Student: The target is the TonB C-terminal domain-containing protein from a Bacteroidaceae bacterium, possibly just one domain of it: MKIKHLFIIWCIVLFSNNIIAQSGRTIERTISGETYLIDTISLFVKNKNYKLPEGKQCDSFTIEDSSPLEKIFYNFLSKEKMNELVKSKAMVVLRIVCLPSGKIEAVSFLFRKKIFLSLAEIQSLEKKLINTQLKISTYCSGNHYVSMVAPIRFEKYTHVPL

The starting nanobody, numbered sequentially along the chain, is: QVQLVESGGGLVQAGGSLRLSCAASGFTGPISNMGWYRQAPGKEREFVAAIRWSDGSTYYADSVKGRFTISRDNAKNTVYLQMNSLKPEDTAVYYCAVLAPYEDFPGFYYQYWGQGTQVTVSS

Folding the sequences together gives this model.
Amino acid sequence: MKIKHLFIIWCIVLFSNNIIAQSGRTIERTISGETYLIDTISLFVKNKNYKLPEGKQCDSFTIEDSSPLEKIFYNFLSKEKMNELVKSKAMVVLRIVCLPSGKIEAVSFLFRKKIFLSLAEIQSLEKKLINTQLKISTYCSGNHYVSMVAPIRFEKYTHVPL
Amino acid sequence: QVQLVESGGGLVQAGGSLRLSCAASGFTGPISNMGWYRQAPGKEREFVAAIRWSDGSTYYADSVKGRFTISRDNAKNTVYLQMNSLKPEDTAVYYCAVLAPYEDFPGFYYQYWGQGTQVTVSS
Repeated sequence: MKIKHLFIIWCIVLFSNNIIAQSGRTIERTISGETYLIDTISLFVKNKNYKLPEGKQCDSFTIEDSSPLEKIFYNFLSKEKMNELVKSKAMVVLRIVCLPSGKIEAVSFLFRKKIFLSLAEIQSLEKKLINTQLKISTYCSGNHYVSMVAPIRFEKYTHVPL
Repeated sequence: QVQLVESGGGLVQAGGSLRLSCAASGFTGPISNMGWYRQAPGKEREFVAAIRWSDGSTYYADSVKGRFTISRDNAKNTVYLQMNSLKPEDTAVYYCAVLAPYEDFPGFYYQYWGQGTQVTVSS
């Protein structure tokens, strides 16, 4: 291994605000009393306080009405920010944990290419999502929850439906 | 690109039988389950039957137990719904659905829907 290569690694560790020293690719950021885990390599963001619900993950379910979730994205961002995201074809995948009642209990964010939302924007979106009730049916017995994804392509939300 | 192709719908007299089929293609990962859902005019979509792909376990709505049988051809990613003793209340558009991981998201599922096939049971 070249000494120059080792020196570059050392400089990154010393000047990178301790991202590598904090167990590699995951960092923590706190805003408005909530702490977020940010994986800078996989572009993954989650609220540290959210846990999986009790019970087993159910793989037998239907999402009958997800429109309450989609409505959030029509008026979530300023027009200027929205135009930027549409031009860049920005996409984020929401990973959603939901109770059989349709209540969203947790959401995490997997970004494509880069994290293009500020942490404040992510927190605002998370709060709106957690307050959202989906219409689902589950067909598992006993205590359970469902895990689903919602791929969000921002160009879909450029025109508010009537 | 995931594609679901339903067939076998039609018009049948009460007490009759129909067999639906659904072929799935274009998945990047293993199917979690396949199933059938239905929506009657003015009603919400409801679960009918499903089969878990890993072990072939079957699940039925109470309204169809004993009359409907779900089965599969695992090699062809095809699911079948044998509908016997049909009632006018079974009249609906029947949708094939596949629950599968979205891309490489293990443990997180996405519901894929077919376009539906009409089943009409005359009294």

Tutor: Every structure and outcome here is a computed view of the interface, with nothing measured in a lab.

Student: The first variant changes S to D at position 32, in CDR1, where the serine only grazes the target's D59. Would it be predicted to bind less well than the starting design?

Tutor: Yes, far less well. No reliable binding pose emerges, and the starting design remains our working design. A likely reason is repulsion between the new aspartate and the target's equally negative D59.

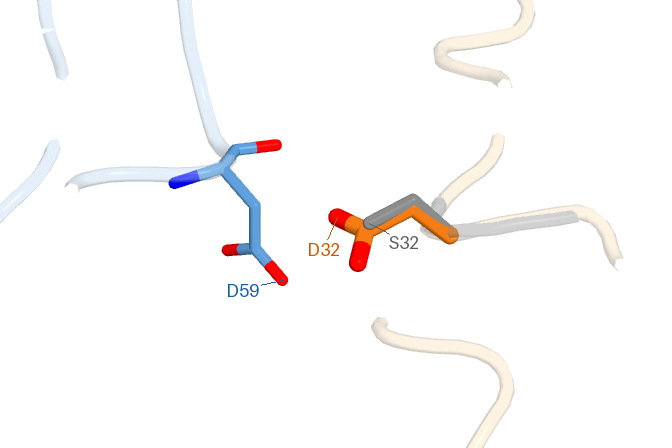
S to D at position 32 near target D59, with the old side chain gray, the new one orange and target residues blue. In every panel, a dashed line is a polar contact in that particular model; the text follows the consensus of the predictions, so the two can differ.

Student: Q111 in CDR3 lightly brushes the target's F61 and T62. Is Q to T at position 111 expected to hurt the interaction?

Tutor: Yes, it likely hurts, and the variant has no dependable pose. Such faint contacts explain little, though the shorter, branched threonine may lack the reach of glutamine. We keep Q111.

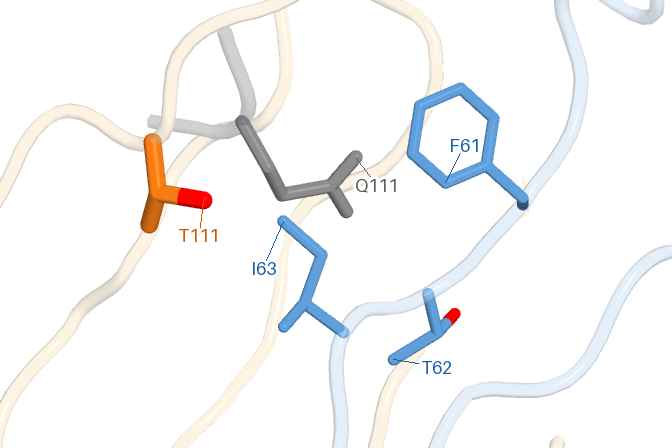
Q to T at position 111, with target F61, T62 and I63.

Student: Y109 in CDR3 rests against the target's D59 and F61, and its backbone hydrogen-bonds to the backbone of target S147 and V149. True or false: Y to N at position 109 would cost predicted binding.

Tutor: True, a great deal is lost, and the binder's placement becomes uncertain. Asparagine can offer the same backbone groups, so the missing ring, with its broad packing surface, is the likelier cause.

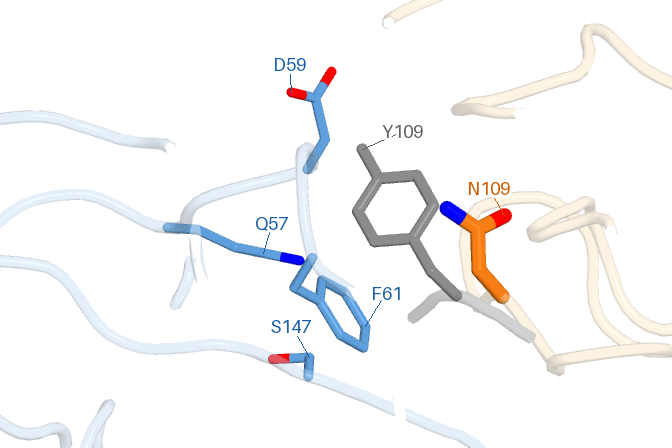
Y to N at position 109, with target Q57, D59, F61 and S147.

Student: L99, also in CDR3, packs against the target's F61. With L to E at position 99, would modelled binding be weaker?

Tutor: Yes, weaker, with no trustworthy pose. Leucine gives that phenyl ring a nonpolar partner, whereas glutamate would probably have to shed water from its charge with little in return. L99 stays.

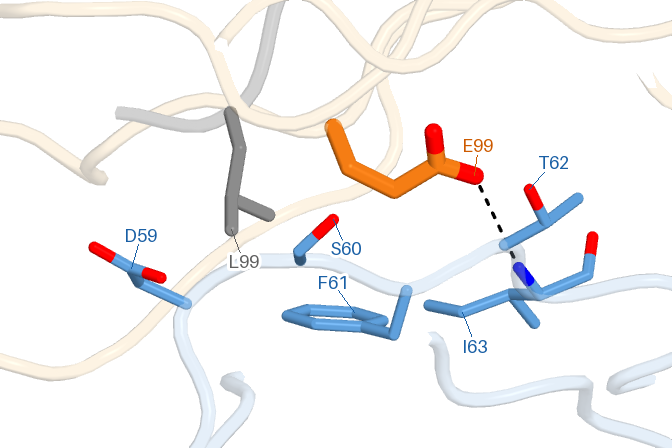
L to E at position 99, with target residues D59 through I63.

Student: E103 in CDR3 has no consistent contact with the target. Is E to R at position 103 likely to hurt?

Tutor: No, the predicted interaction stays about the same. Arginine finds no steady partner either, which may be why reversing the charge matters so little. Elsewhere, binder E44 gains a salt bridge to target K71 and binder F47 meets target E64, while binder F105 loses target V93. The working design is unchanged.

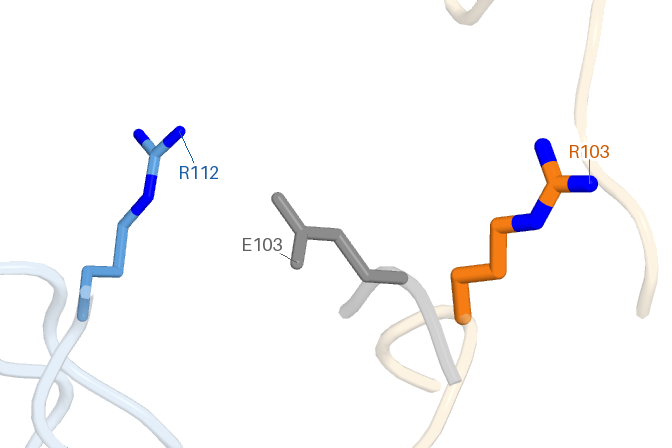
E to R at position 103, with target R112.

Student: F108 in CDR3 lies against the target's R95, S147, M148 and V149. True or false: F to W at position 108 would cost some predicted binding.

Tutor: False; it gains predicted binding. Tryptophan keeps all four contacts and adds the target's I96 and V97, although binder F105 slips away from target V149. The larger ring system seems to cover more of this surface of strands. W108 enters the working design.

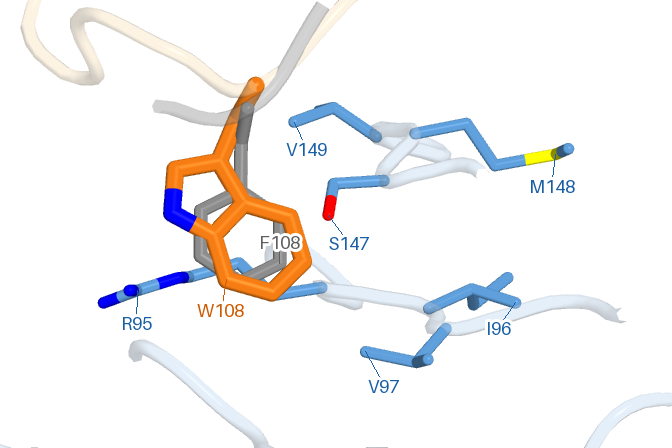
F to W at position 108, with target R95, I96, V97, S147, M148 and V149.

Student: Y110 in CDR3 packs on the target's V149 and P151. Would a variant with Y to F at position 110 be expected to bind less well than the working design?

Tutor: Yes, much less well, and it has no convincing pose. The contacts don't explain this, because phenylalanine lacks only the hydroxyl, and no hydrogen bond to the target is evident for that group. The substitution is set aside here.

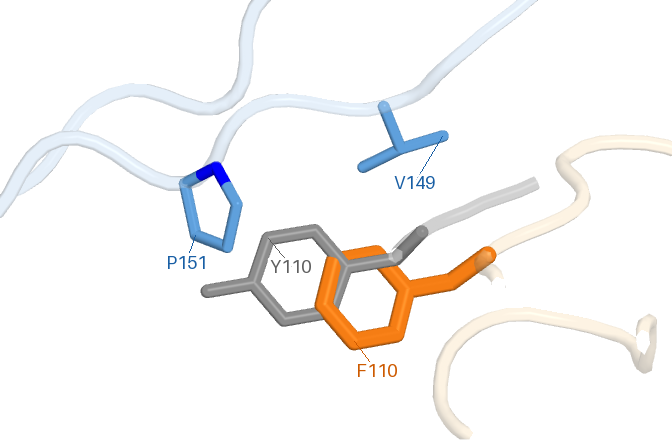
Y to F at position 110, with target V149 and P151.

Student: Now S to D at position 32, Y to V at position 109 and Y to F at position 110 come together. In the working design, S32 hydrogen-bonds to the backbone of target D59, Y109 touches target D59, F61, S147 and V149, and Y110 touches target V149 and P151. Is the combination likely to hurt?

Tutor: Yes, the predicted loss is large, with no settled pose. Charge repulsion at 32 and the missing ring at 109 are plausible causes, and the substitution at 110 has already fared badly alone. The blame can't be divided among them.

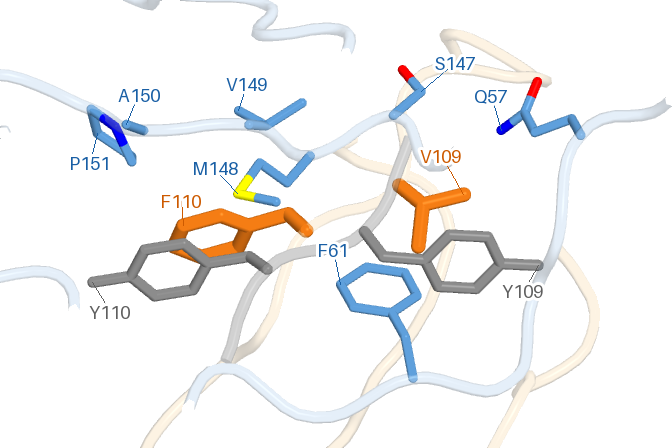
Y to V at position 109 and Y to F at position 110, with target Q57, F61 and S147 through P151.

Student: Y109 has its ring against target D59 and F61 and its backbone paired with target S147 and V149. True or false: Y to F at position 109 would cost predicted binding.

Tutor: False; predicted binding is retained at about the same level. Phenylalanine keeps that packing and the backbone bonds, which suggests that the ring matters and the hydroxyl is dispensable. Binder F105 loses target V93, and binder W108 loses target M148. With no clear gain, Y109 stays.

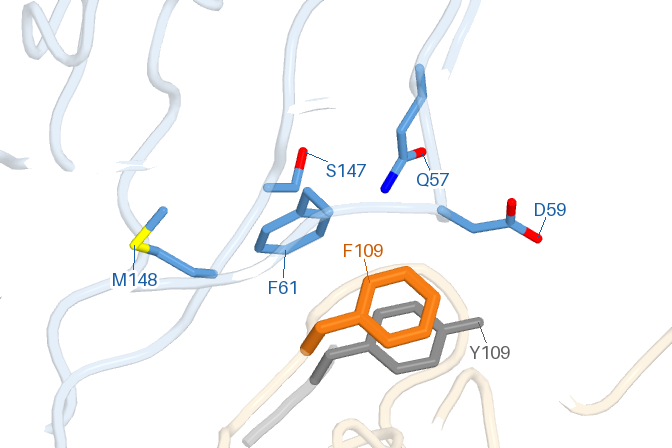
Y to F at position 109, with target Q57, D59, F61, S147 and M148.

Student: W108 spans the target's R95 through V97 and S147 through V149. With W to V at position 108, would the binder be predicted to bind less well?

Tutor: Yes, far less well, and it can't be placed with confidence. Valine is hydrophobic too, but probably much too small to bridge both stretches. Tryptophan beats phenylalanine here as well, so a large, flat side chain appears to be what counts.

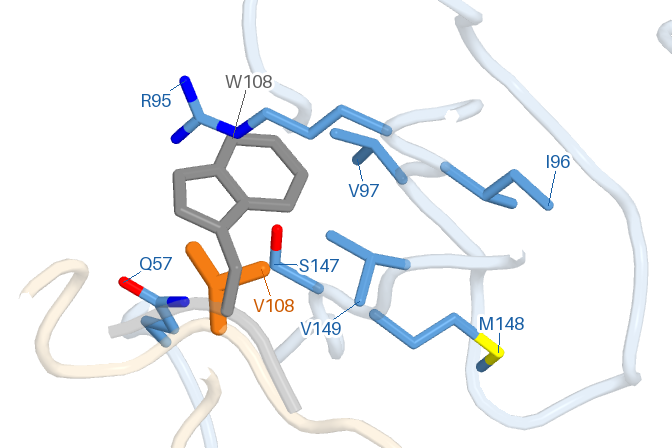
W to V at position 108, with target Q57, R95 through V97 and S147 through V149.

Student: The binder's Y59, in CDR2, packs against Y139 in a target loop. Is Y to W at position 59 expected to hurt the interaction?

Tutor: No, it should actually help. Tryptophan packs on the same target tyrosine, while binder F105 loses contact with target V93. No new partner accounts for the gain, but a broader aromatic face may cover Y139 better. W59 joins the working design.

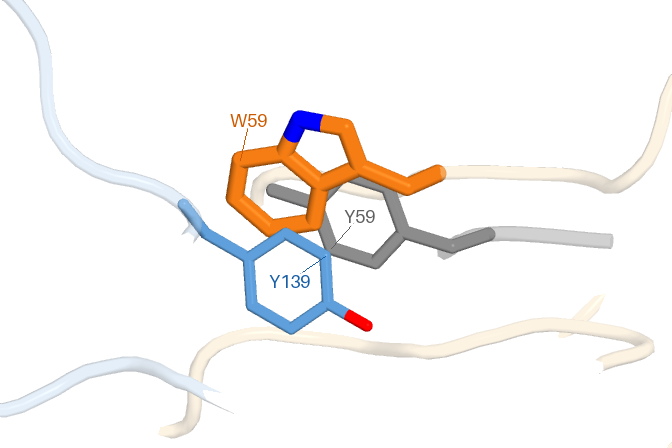
Y to W at position 59, with target Y139.

Student: Next come N to V at position 33, D to E at position 104 and Y to F at position 110. N33 in CDR1 hydrogen-bonds to the backbone of target F61, D104 in CDR3 has no stable partner, and Y110 lies on target V149 and P151. True or false: together they would cost predicted binding.

Tutor: False; predicted binding improves, and all three enter the working design. V33 trades the hydrogen bond for packing on target S60. E104 forms a salt bridge with target R112, plausibly because glutamate reaches one carbon farther. F110 keeps the tyrosine's contacts.

No single substitution can take the credit. F110 fared badly alone in an earlier design, so its effect may depend on its surroundings, or the other two may outweigh it.

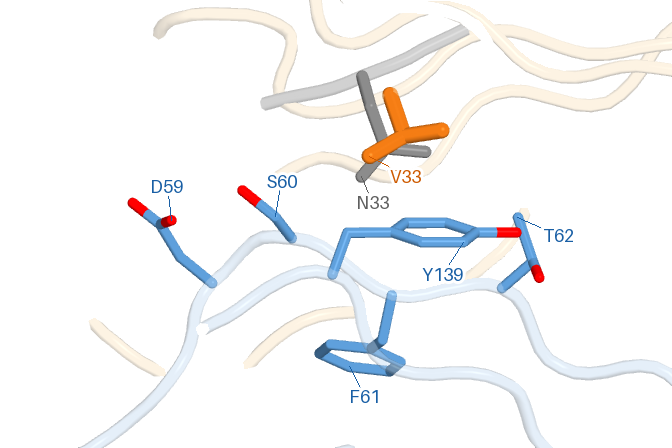
N to V at position 33, with target D59, S60, F61, T62 and Y139.

Student: L99 still sits against the target's F61. Would L to N at position 99 give weaker modelled binding?

Tutor: Yes, far weaker. Yet asparagine still packs on target F61 and adds a hydrogen bond to its backbone, while binder S32 gains packing on target D59. As with glutamate, I infer that a polar group is a poor replacement for leucine beside that ring, even when it finds a hydrogen bond.

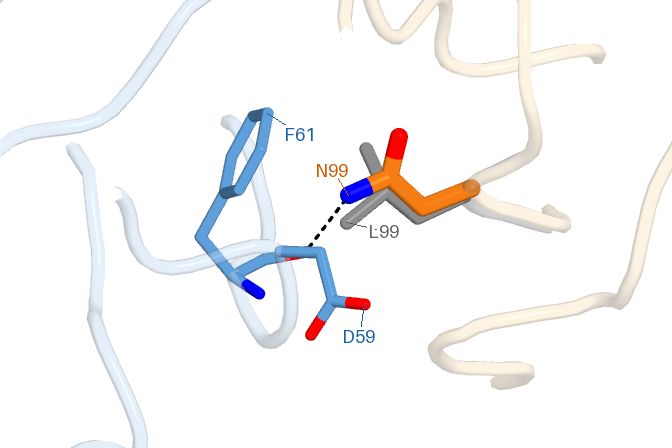
L to N at position 99, with target D59 and F61.

Student: G107 in CDR3 makes a hydrogen bond from its backbone to the target's Q57. Is G to D at position 107 likely to hurt?

Tutor: Yes, it is predicted to hurt badly. The hydrogen bond survives, so the contacts offer no explanation. Glycine can adopt backbone angles that strain other residues, and the loop may need that freedom just ahead of W108.

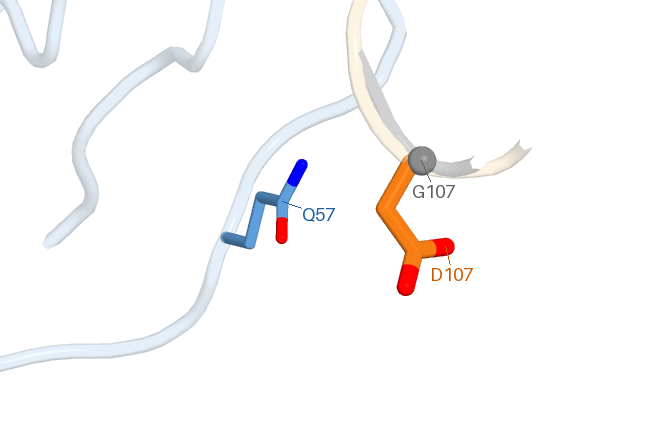
G to D at position 107, with target Q57.

Student: Consider L to I at position 99, F to L at position 105 and Y to E at position 109. L99 touches target F61, F105 in CDR3 touches target V93 and L110, and Y109 packs on target D59 and F61 while pairing with S147 and V149. True or false: this set would cost predicted binding.

Tutor: True, the predicted loss is large, and no credible pose remains. Glutamate at 109 is a natural suspect, since it removes the ring and brings negative charge near target D59. The other two reshape hydrophobic contacts and may contribute.

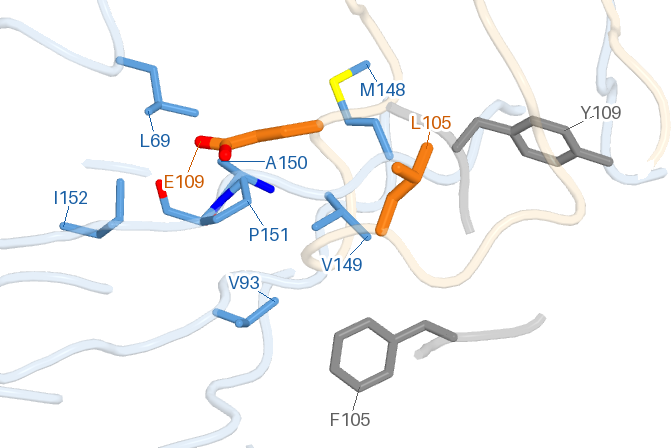
Y to E at position 109 and F to L at position 105, with target L69, V93 and M148 through I152.

Student: Another variant has S to N at position 32, Y to F at position 102 and Y to I at position 109. S32 bonds to the backbone of target D59, Y102 in CDR3 rests on target V149 and P151, and Y109 has its usual contacts with target D59, F61, S147 and V149. Would it be expected to bind less well?

Tutor: Yes, much less well. N32 hydrogen-bonds to and packs on target D59, and F102 adds target V93. I109 keeps target F61 and the backbone pairing but loses D59. Binder Y37 and F47 gain target I63 and T62, respectively, while W108 gives up target I96, V97 and S147 and meets target F44. That disturbance around W108 may be the cost, though it can't be pinned on one substitution.

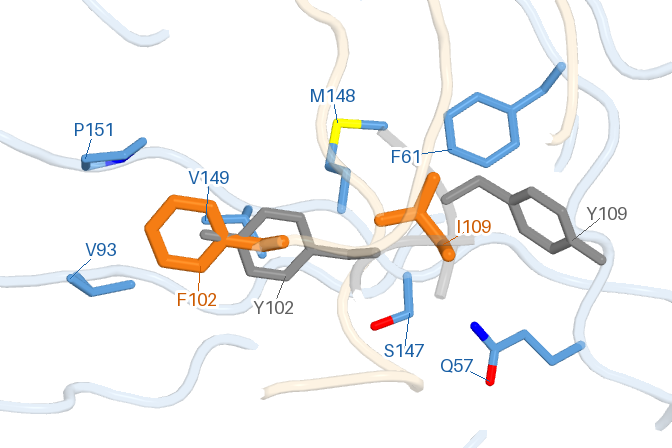
Y to I at position 109 and Y to F at position 102, with target Q57, F61, V93, S147 through V149 and P151.

Student: Take R to S at position 52, L to M at position 99 and F to I at position 105. R52 in CDR2 hydrogen-bonds to the backbone of target Y139, L99 packs on target F61, and F105 on target V93 and L110. Are these likely to hurt the interaction?

Tutor: Yes, severely, by prediction. S52 loses the hydrogen bond and merely skims target S60, and I105 has no lasting contact. M99 keeps target F61 and adds I63. Binder W108 again exchanges target I96, V97 and S147 for F44. The shorter side chains at 52 and 105 may fail to reach their partners, but neither is tested alone.

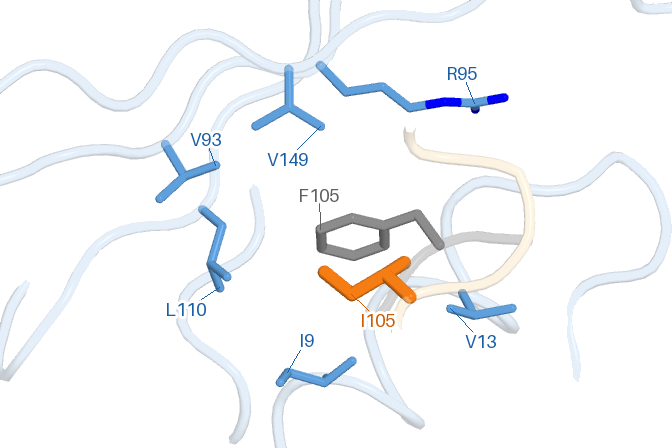
F to I at position 105, with target I9, V13, V93, R95, L110 and V149.

Student: Y109 packs on target D59 and F61 and pairs its backbone with target S147 and V149. True or false: Y to Q at position 109 would cost predicted binding.

Tutor: True, and heavily, leaving no well-defined pose. Glutamine is longer than asparagine but apparently no better at standing in for a ring. Of the replacements tried here, only phenylalanine preserves predicted binding.

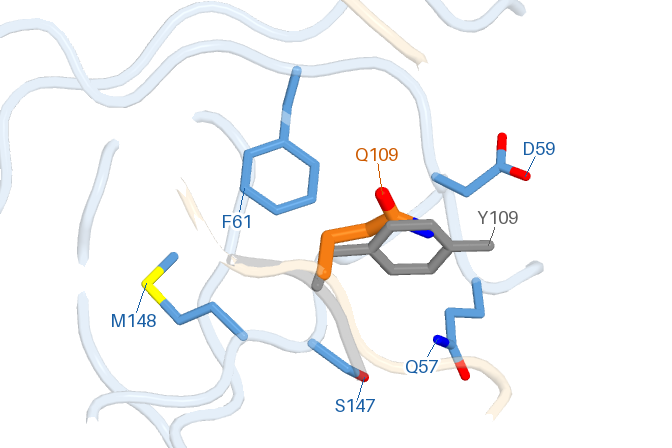
Y to Q at position 109, with target Q57, D59, F61, S147 and M148.

Student: Which design comes out best overall?

Tutor: The working design carrying V33, W59, E104, W108 and F110. It is predicted to bind far better than the start, with a confidently modelled interface. Its sequence is: QVQLVESGGGLVQAGGSLRLSCAASGFTGPISVMGWYRQAPGKEREFVAAIRWSDGSTWYADSVKGRFTISRDNAKNTVYLQMNSLKPEDTAVYYCAVLAPYEEFPGWYFQYWGQGTQVTVSS

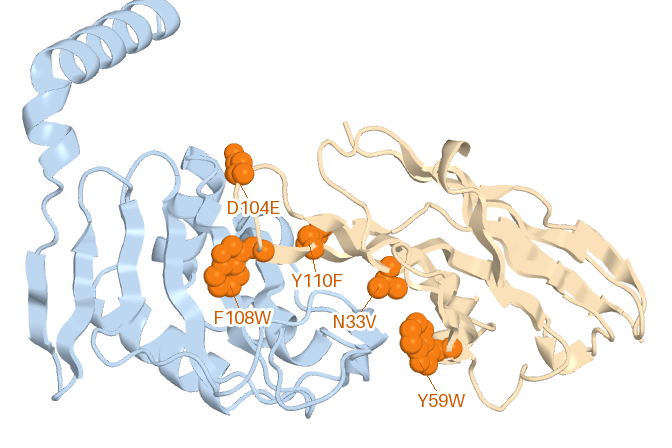
The final complex, with the target pale blue, the binder pale orange and side chains that differ from the start as orange spheres.

Student: So what does this target want from a binder?

Tutor: The predictions favor an aromatic-rich CDR3 laid across the target's strands. They prefer tryptophan at binder position 108, covering target R95 through V97 and S147 through V149. At 109 they favor tyrosine or phenylalanine against target D59 and F61, with the backbone paired to S147 and V149. They also favor keeping leucine at 99 against target F61, glycine at 107 and glutamine at 111, which in the final design bonds to the backbone of target I63.

Rings at binder 102 and 110 cover target V149 and P151, and binder F105 covers target V93 and L110. At the target's Y139, the predictions favor binder W59, with R52 bonding to the backbone. Binder V33, E104 and F110 are supported only as a set.

The predictions disfavor aspartate at binder 32 or 107, polar replacements at 99, a small side chain at 108 and loss of the ring at 109. In these models, an added hydrogen bond does not reliably make up for lost nonpolar surface.